# Nanobody design review: a PIN domain-containing protein

The target is a PIN domain-containing protein from the Parcubacteria group.

Target sequence: MRKRVSRIMAKKQTMYLETSVISAYFDFWKGNPPQQRYTRQFWKEIVPHHRVYISDICLQELSQAQEEWYRNYLDILRDIEIITATMTVNILARKYVSAGIIPKNKLNDANHLAIASLHRMDFLVSWNQEHIVRPHKIHQVIVFNRSQNIHIPTIVKPSDFL

Starting nanobody, numbered sequentially along the chain: QVQLVESGGGLVQSGDSLRLSCTASGRTLFIAIMGWYRQAPGKRRELVADIDTDGDTDYADSVKGRFTISRDNTKDTVYLQMNSLKPEDTAVYYCNAEKLYTGAQYWGKGTQVTVSS

A model of the two together, with the target as the first chain:
Amino acid sequence: MRKRVSRIMAKKQTMYLETSVISAYFDFWKGNPPQQRYTRQFWKEIVPHHRVYISDICLQELSQAQEEWYRNYLDILRDIEIITATMTVNILARKYVSAGIIPKNKLNDANHLAIASLHRMDFLVSWNQEHIVRPHKIHQVIVFNRSQNIHIPTIVKPSDFL
Amino acid sequence: QVQLVESGGGLVQSGDSLRLSCTASGRTLFIAIMGWYRQAPGKRRELVADIDTDGDTDYADSVKGRFTISRDNTKDTVYLQMNSLKPEDTAVYYCNAEKLYTGAQYWGKGTQVTVSS
Repeated sequence: MRKRVSRIMAKKQTMYLETSVISAYFDFWKGNPPQQRYTRQFWKEIVPHHRVYISDICLQELSQAQEEWYRNYLDILRDIEIITATMTVNILARKYVSAGIIPKNKLNDANHLAIASLHRMDFLVSWNQEHIVRPHKIHQVIVFNRSQNIHIPTIVKPSDFL
Repeated sequence: QVQLVESGGGLVQSGDSLRLSCTASGRTLFIAIMGWYRQAPGKRRELVADIDTDGDTDYADSVKGRFTISRDNTKDTVYLQMNSLKPEDTAVYYCNAEKLYTGAQYWGKGTQVTVSS
């Protein structure tokens, strides 16, 4: 019998998905087939075991796509809970920018970090290895959030679960 | 996909202590059950100890009371503290990560532990 299955059944861990985890499911360009396959496997095998969230920032970013693609995104989001980004989220996001953790022209990336932090998500999941899922950036977020007594989400790629 | 790097093996005398380390890529400690396995010559690989994402541990009967598995999440590292070593503990020790929902297993290259009498 698996040890983890015999444990006291705890509440599902929470997971915030940054926009790339939705868009990579469809990979319209055929330019990254391994990432699309990992994303589809993640949605099939990992998402059902977690309490999963996106945000209105995600919807805003997805709405920049052609209408046909936006409809596809909404189909996989049908049962996903949506967090509304608040003024408090935006304030923290701007602090990440001021601290040099996120470039000022990438405020939406900072908003994703702030949402996951303030909403105390167990995981922040993203393909964005330039500004979010990068060891140096992860360390900067850990140090910053600890200094502010803010929750530190575990920042990972979808493939890290597989 | 998952890279596991063991260290800390070596040659010691019976009764000595040794501490093995396993550093994992990414945030593997948060999404996998981490474990130590060992394989002596002519024997099959056996579980020594494991630790889950919540810190719950389990041990093989042959090492209970002598070995302690632990983790340092800030260093992405799992340890095996081996006390009161016996010649029977001589083996290659392997770090393992088992993904929670897929059951996929990843292995380090192993580190040799040799206990002389």

All structures and binding effects described here come from computational prediction, not from laboratory measurement.

## L100->D

Binder L100, in CDR3, has no consistent contact with the target. With aspartate in its place, computed binding goes down sharply. The mutant cannot be placed reliably, so the cause is uncertain, but a charge may be poorly tolerated near the target's hydrophobic I8.

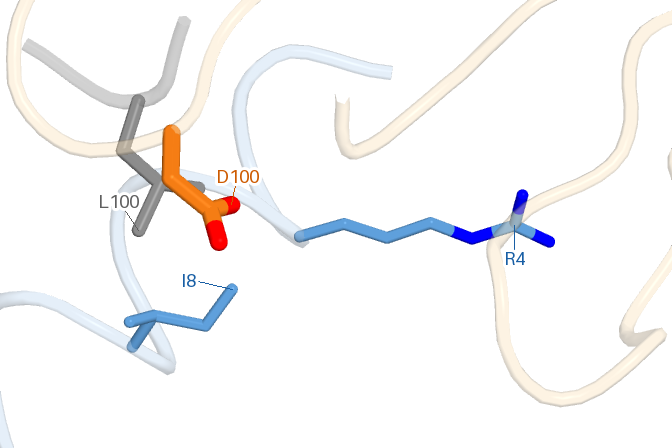
L100->D near target R4 and I8, with the old side chain in gray, the new one in orange and target residues in blue. These views use one predicted model apiece and draw its polar contacts as dashes; the text follows the consensus of the predictions, so the two can differ.

## D54->H + Y101->S

In the starting design, binder D54 in CDR2 has no stable partner, while Y101 in CDR3 rests against target I46, H49 and H50. The pair is predicted to be strongly deleterious. No dependable binding geometry emerges. Losing the tyrosine's packing is a plausible cause, though the histidine may contribute.

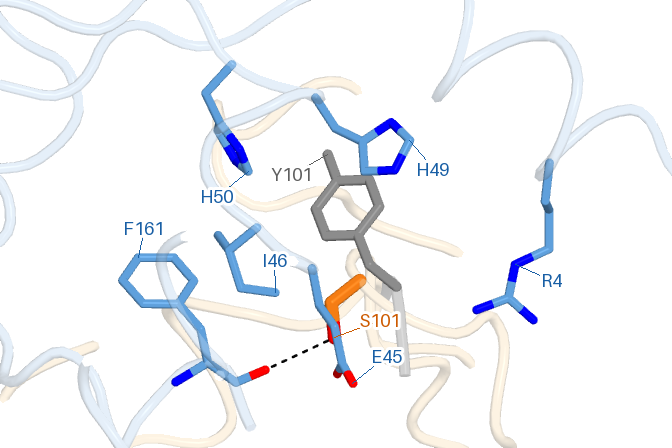
Y101->S with target R4, E45, I46, H49, H50 and F161.

## L100->N

This mutant gives the binder's unengaged L100 a neutral amide of similar size. It is computed to be highly unfavorable, and its position on the target is unresolved. Since asparagine and aspartate both fare badly, polarity seems a likelier problem than charge alone.

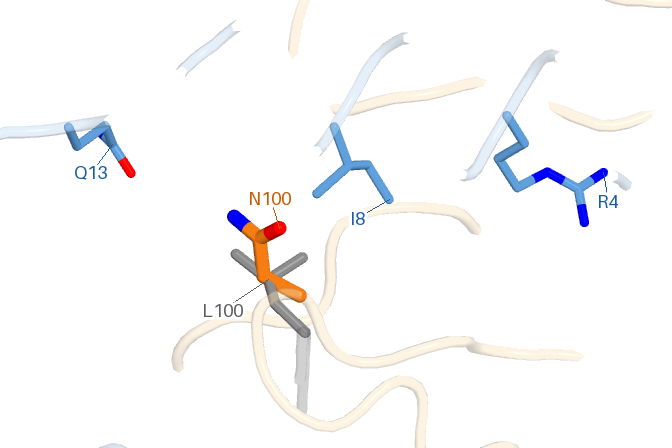
L100->N beside target R4, I8 and Q13.

## R27->T + Y106->N

Binder R27 in CDR1 lies along target strand residues T154 and V156, and Y106 in CDR3 grazes target L162. Shortening both sends computed binding far down, leaving the starting design as the current lead. The mutant has no trustworthy placement. The smaller side chains may fall short of their partners, but their effects cannot be separated.

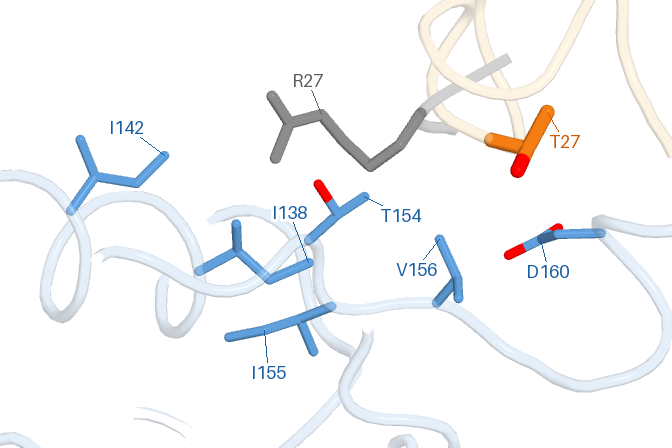
R27->T, overlaid on the earlier design's pose, near target I138, T154, I155, V156 and D160.

## L100->V

Here binder L100, still without a regular partner, becomes a smaller, beta-branched valine. Computed binding goes up, and this mutant becomes the current lead.

V100 packs against target helix residue I8, and the nanobody shifts. Binder R27 trades its contact with target T154 for a hydrogen bond to the I155 backbone. Binder F30 gains target F123 and V156, while binder I31 loses F123 and D160. A compact hydrophobic group probably fits beside I8 better than the longer leucine or either polar replacement.

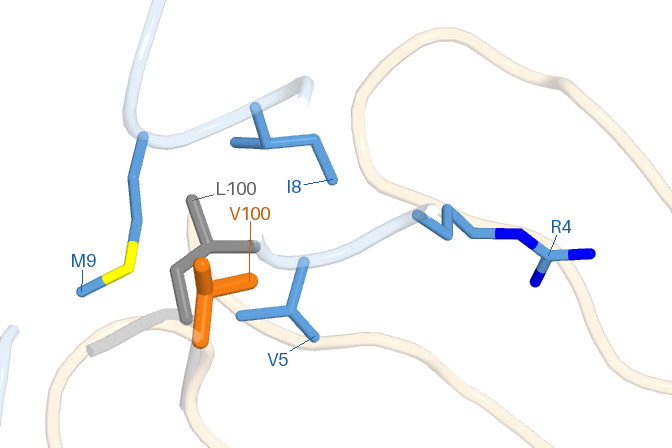
L100->V with target R4, V5, I8 and M9.

## T53->Q + D54->F

In the current lead's CDR2, T53 brushes target I8, and D54 now forms salt bridges with target R7 and K11. The double mutation is predicted to be beneficial, and both changes are carried forward.

Q53 only skims target I8 and Q13, whereas F54 lies against I8, K11 and Q13. Binder I33 picks up I8, and I31 regains target F123 and D160 as binder F30 leaves F123, V156 and D160. Covering I8 and the aliphatic stem of K11 may be worth more than the salt bridges, although this mutant alone cannot assign credit.

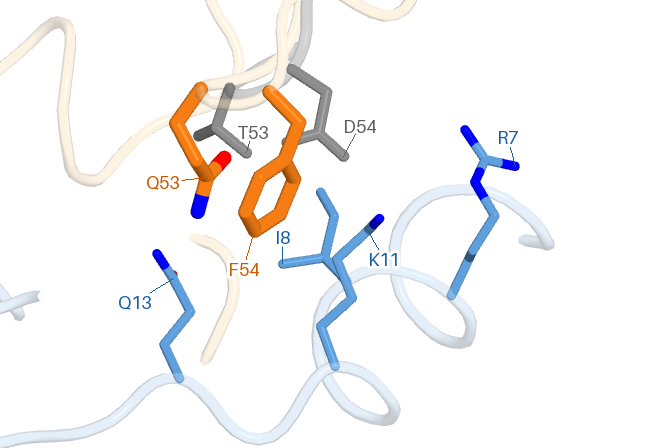
T53->Q + D54->F beside target R7, I8, K11 and Q13.

## Y101->Q

Binder Y101 now nestles among target M9, I46, H49 and H50, and hydrogen-bonds to H50. Replacing it with glutamine is computed to be very unfavorable. No reliable complex is obtained. Glutamine can still form hydrogen bonds, which suggests that the broad aromatic surface is what this site misses.

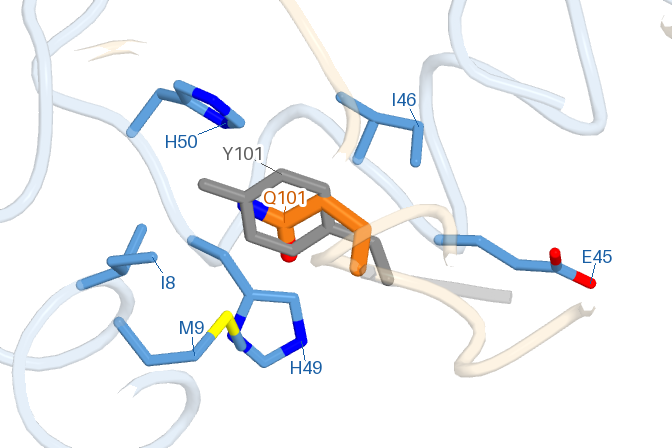
Y101->Q among target I8, M9, E45, I46, H49 and H50.

## R27->S + F30->Y

These binder CDR1 residues meet a target strand, R27 at V156 and F30 at T154. Computed binding goes down steeply when both are mutated.

The nanobody shifts, with S27 against target D160. Y30 hydrogen-bonds to target Q13 and H50 and contacts H50, F123 and F161. Binder L29 takes over target F123, D160 and F161 from binder I31. The new contacts do not by themselves explain the loss, but the rearranged loop may fit less well overall.

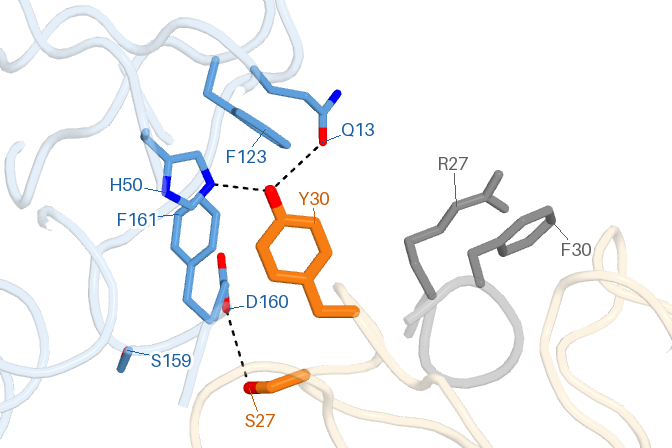
R27->S + F30->Y, with the old binder overlaid on the new pose, near target Q13, H50, F123, D160 and F161.

## F54->D

Binder F54, which covers target I8, K11 and Q13, reverts to aspartate while Q53 stays. The reversion is predicted to be strongly deleterious.

D54 makes a salt bridge with target K11, and binder R27 gains target D160, but binder D52 loses I8. This mutant isolates position 54 and points to phenylalanine as the source of the earlier CDR2 gain. Nonpolar coverage apparently suits this spot better than charge pairing.

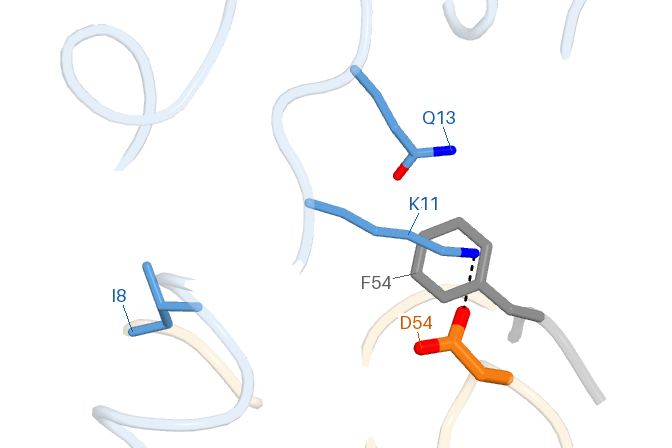
F54->D with target I8, K11 and Q13.

## F54->Q + D56->Q

Binder F54 sits on target I8, K11 and Q13, while its CDR2 neighbor D56 has a backbone hydrogen bond with target R4 and a salt bridge with R7. Glutamine at both positions is computed to be highly unfavorable.

Q54 makes only glancing contact with target A10, K11 and Q13, and Q56 has a backbone hydrogen bond with R7. In the shifted pose, binder D50 and E98 form salt bridges with target R7 and R4, respectively, but binder D52 loses R4 and I8. Reduced coverage of I8 is again a plausible cause, though D56->Q may share responsibility.

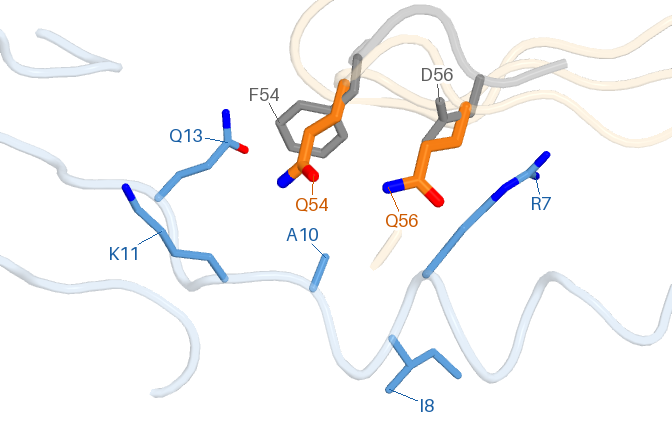
F54->Q + D56->Q near target R7, I8, A10, K11 and Q13.

## Y101->S

This time serine is the only change, replacing the binder tyrosine that contacts target M9, I46, H49 and H50. Computed binding goes down by a wide margin.

S101 hydrogen-bonds to the backbone of target F161, and binder Q53 gains a hydrogen bond to target Q13. These small polar contacts apparently cannot make up for the ring's packing, in line with the glutamine result.

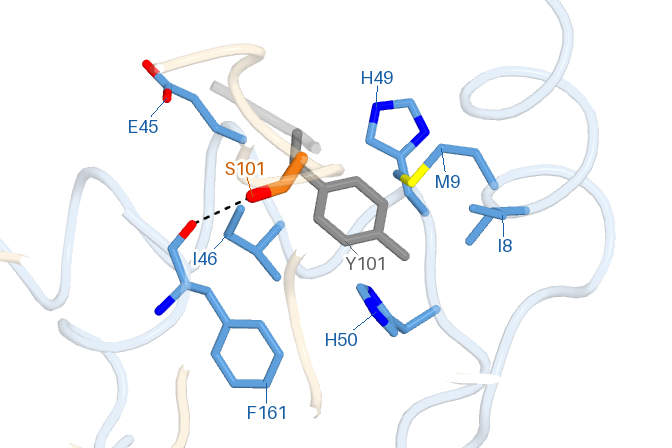
Y101->S among target M9, I46, H49, H50 and F161.

## I31->P + T102->R

Binder I31 in CDR1 contacts target F123, D160 and F161, and T102 in CDR3 leans on target L162. Together the mutations are predicted to be severely deleterious.

The nanobody adopts a different pose, with P31 on target T154, V156 and D160, and R102 just reaching E45 and H49. Proline may distort CDR1, or arginine may be too bulky beside L162, but neither is tested alone.

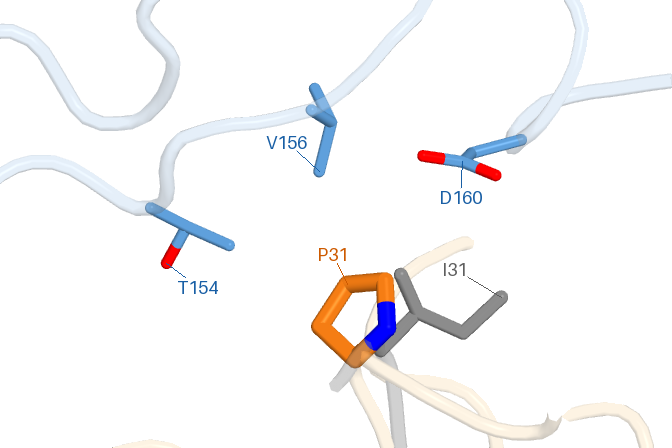
I31->P, with the old binder overlaid on the new pose, beside target T154, V156 and D160.

## D52->E + Y101->R

Binder D52 in CDR2 contacts target R4 and I8 and forms salt bridges with R4 and R7. Y101 occupies its site among target M9, I46, H49 and H50. This combination is computed to be very unfavorable and yields no credible binding mode. Arginine probably substitutes poorly for the aromatic ring, and the longer glutamate could also upset the salt bridges.

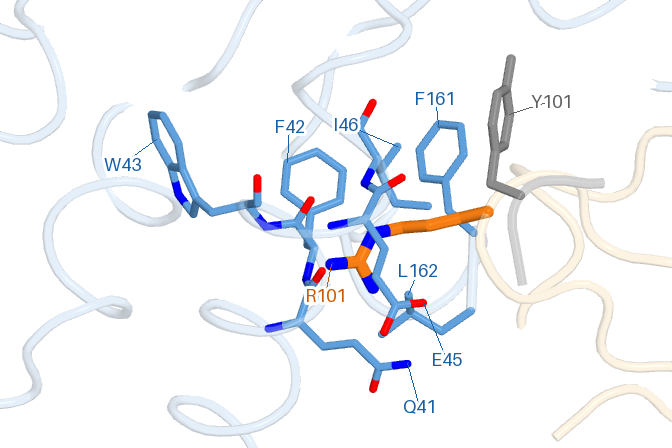
Y101->R, overlaid on the earlier design's pose, near target Q41, F42, E45, I46, F161 and L162.

## I33->R

Binder I33, in CDR1, rests on target I8. With arginine there, computed binding goes down heavily, and the current lead is kept. The mutant's placement is uncertain. A long, positive side chain would plausibly disrupt packing at I8 and be repelled by target R2 and R4.

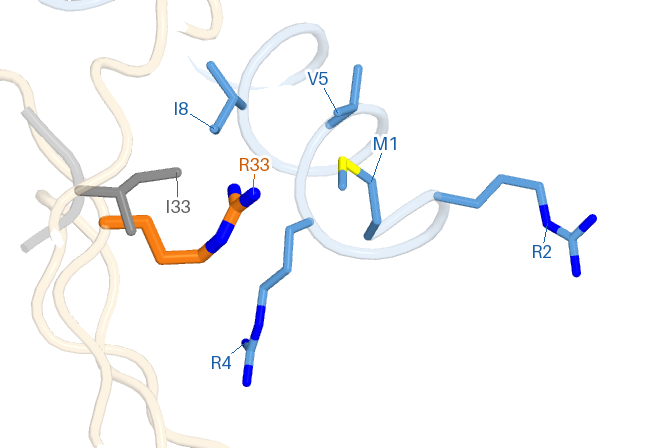
I33->R with target M1, R2, R4, V5 and I8.

## I31->V + I51->T

Binder I31 lies against target F123, D160 and F161, while I51 in CDR2 has only marginal contact with target R4. The pair is computed to be favorable and becomes the current lead.

V31 keeps D160 and F161 but gives up F123, and T51 has no persistent target contact. Binder R27 gains target I138 and D160, and binder K99 gains F161. The smaller valine may let nearby residues settle closer, though an indirect effect of T51 is also possible.

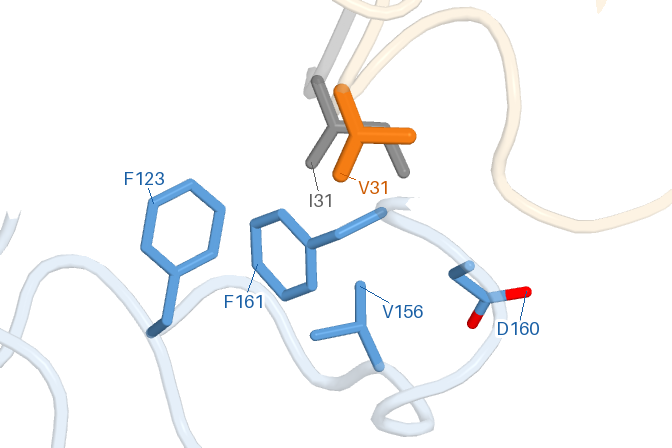
I31->V beside target F123, V156, D160 and F161.

## I31->V + I51->T + T53->Q + D54->F + L100->V

The best design overall carries these mutations. Its computed binding is far above that of the starting nanobody, and its interface is predicted with confidence.

Final sequence: QVQLVESGGGLVQSGDSLRLSCTASGRTLFVAIMGWYRQAPGKRRELVADTDQFGDTDYADSVKGRFTISRDNTKDTVYLQMNSLKPEDTAVYYCNAEKVYTGAQYWGKGTQVTVSS

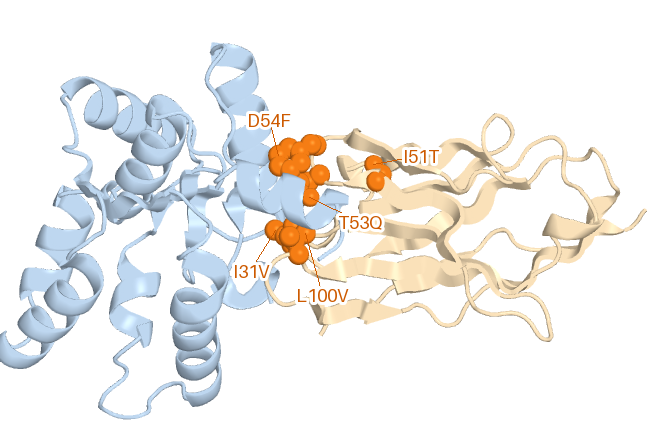
The final complex, with the target in pale blue, the binder in pale orange and side chains that differ from the start as orange spheres.

The predictions favor hydrophobic coverage of target I8 by binder I33, a compact V100 and an aromatic F54. Acidic residues border this patch: binder D50 pairs with target R2 and R4, D52 with R4, and E98 with R2. Tyrosine is preferred at binder position 101, where it packs among target M9, I46, H49 and H50 and hydrogen-bonds to H50.

Toward the target's C-terminus, the favored design places a small aliphatic V31 on D160 and F161, F30 on T154, and a long R27 across I138, V156 and D160. Binder R27, K99 and Y106 hydrogen-bond to the target backbone at I155, D160 and L162, respectively, and T102 rests on L162.

The predictions argue against aspartate or asparagine at binder position 100, aspartate at 54, arginine at 33, and loss of the ring at 101. Shortening R27, or introducing Y30, P31, E52, Q54 or R102, also looks risky, although that evidence comes only from double mutants.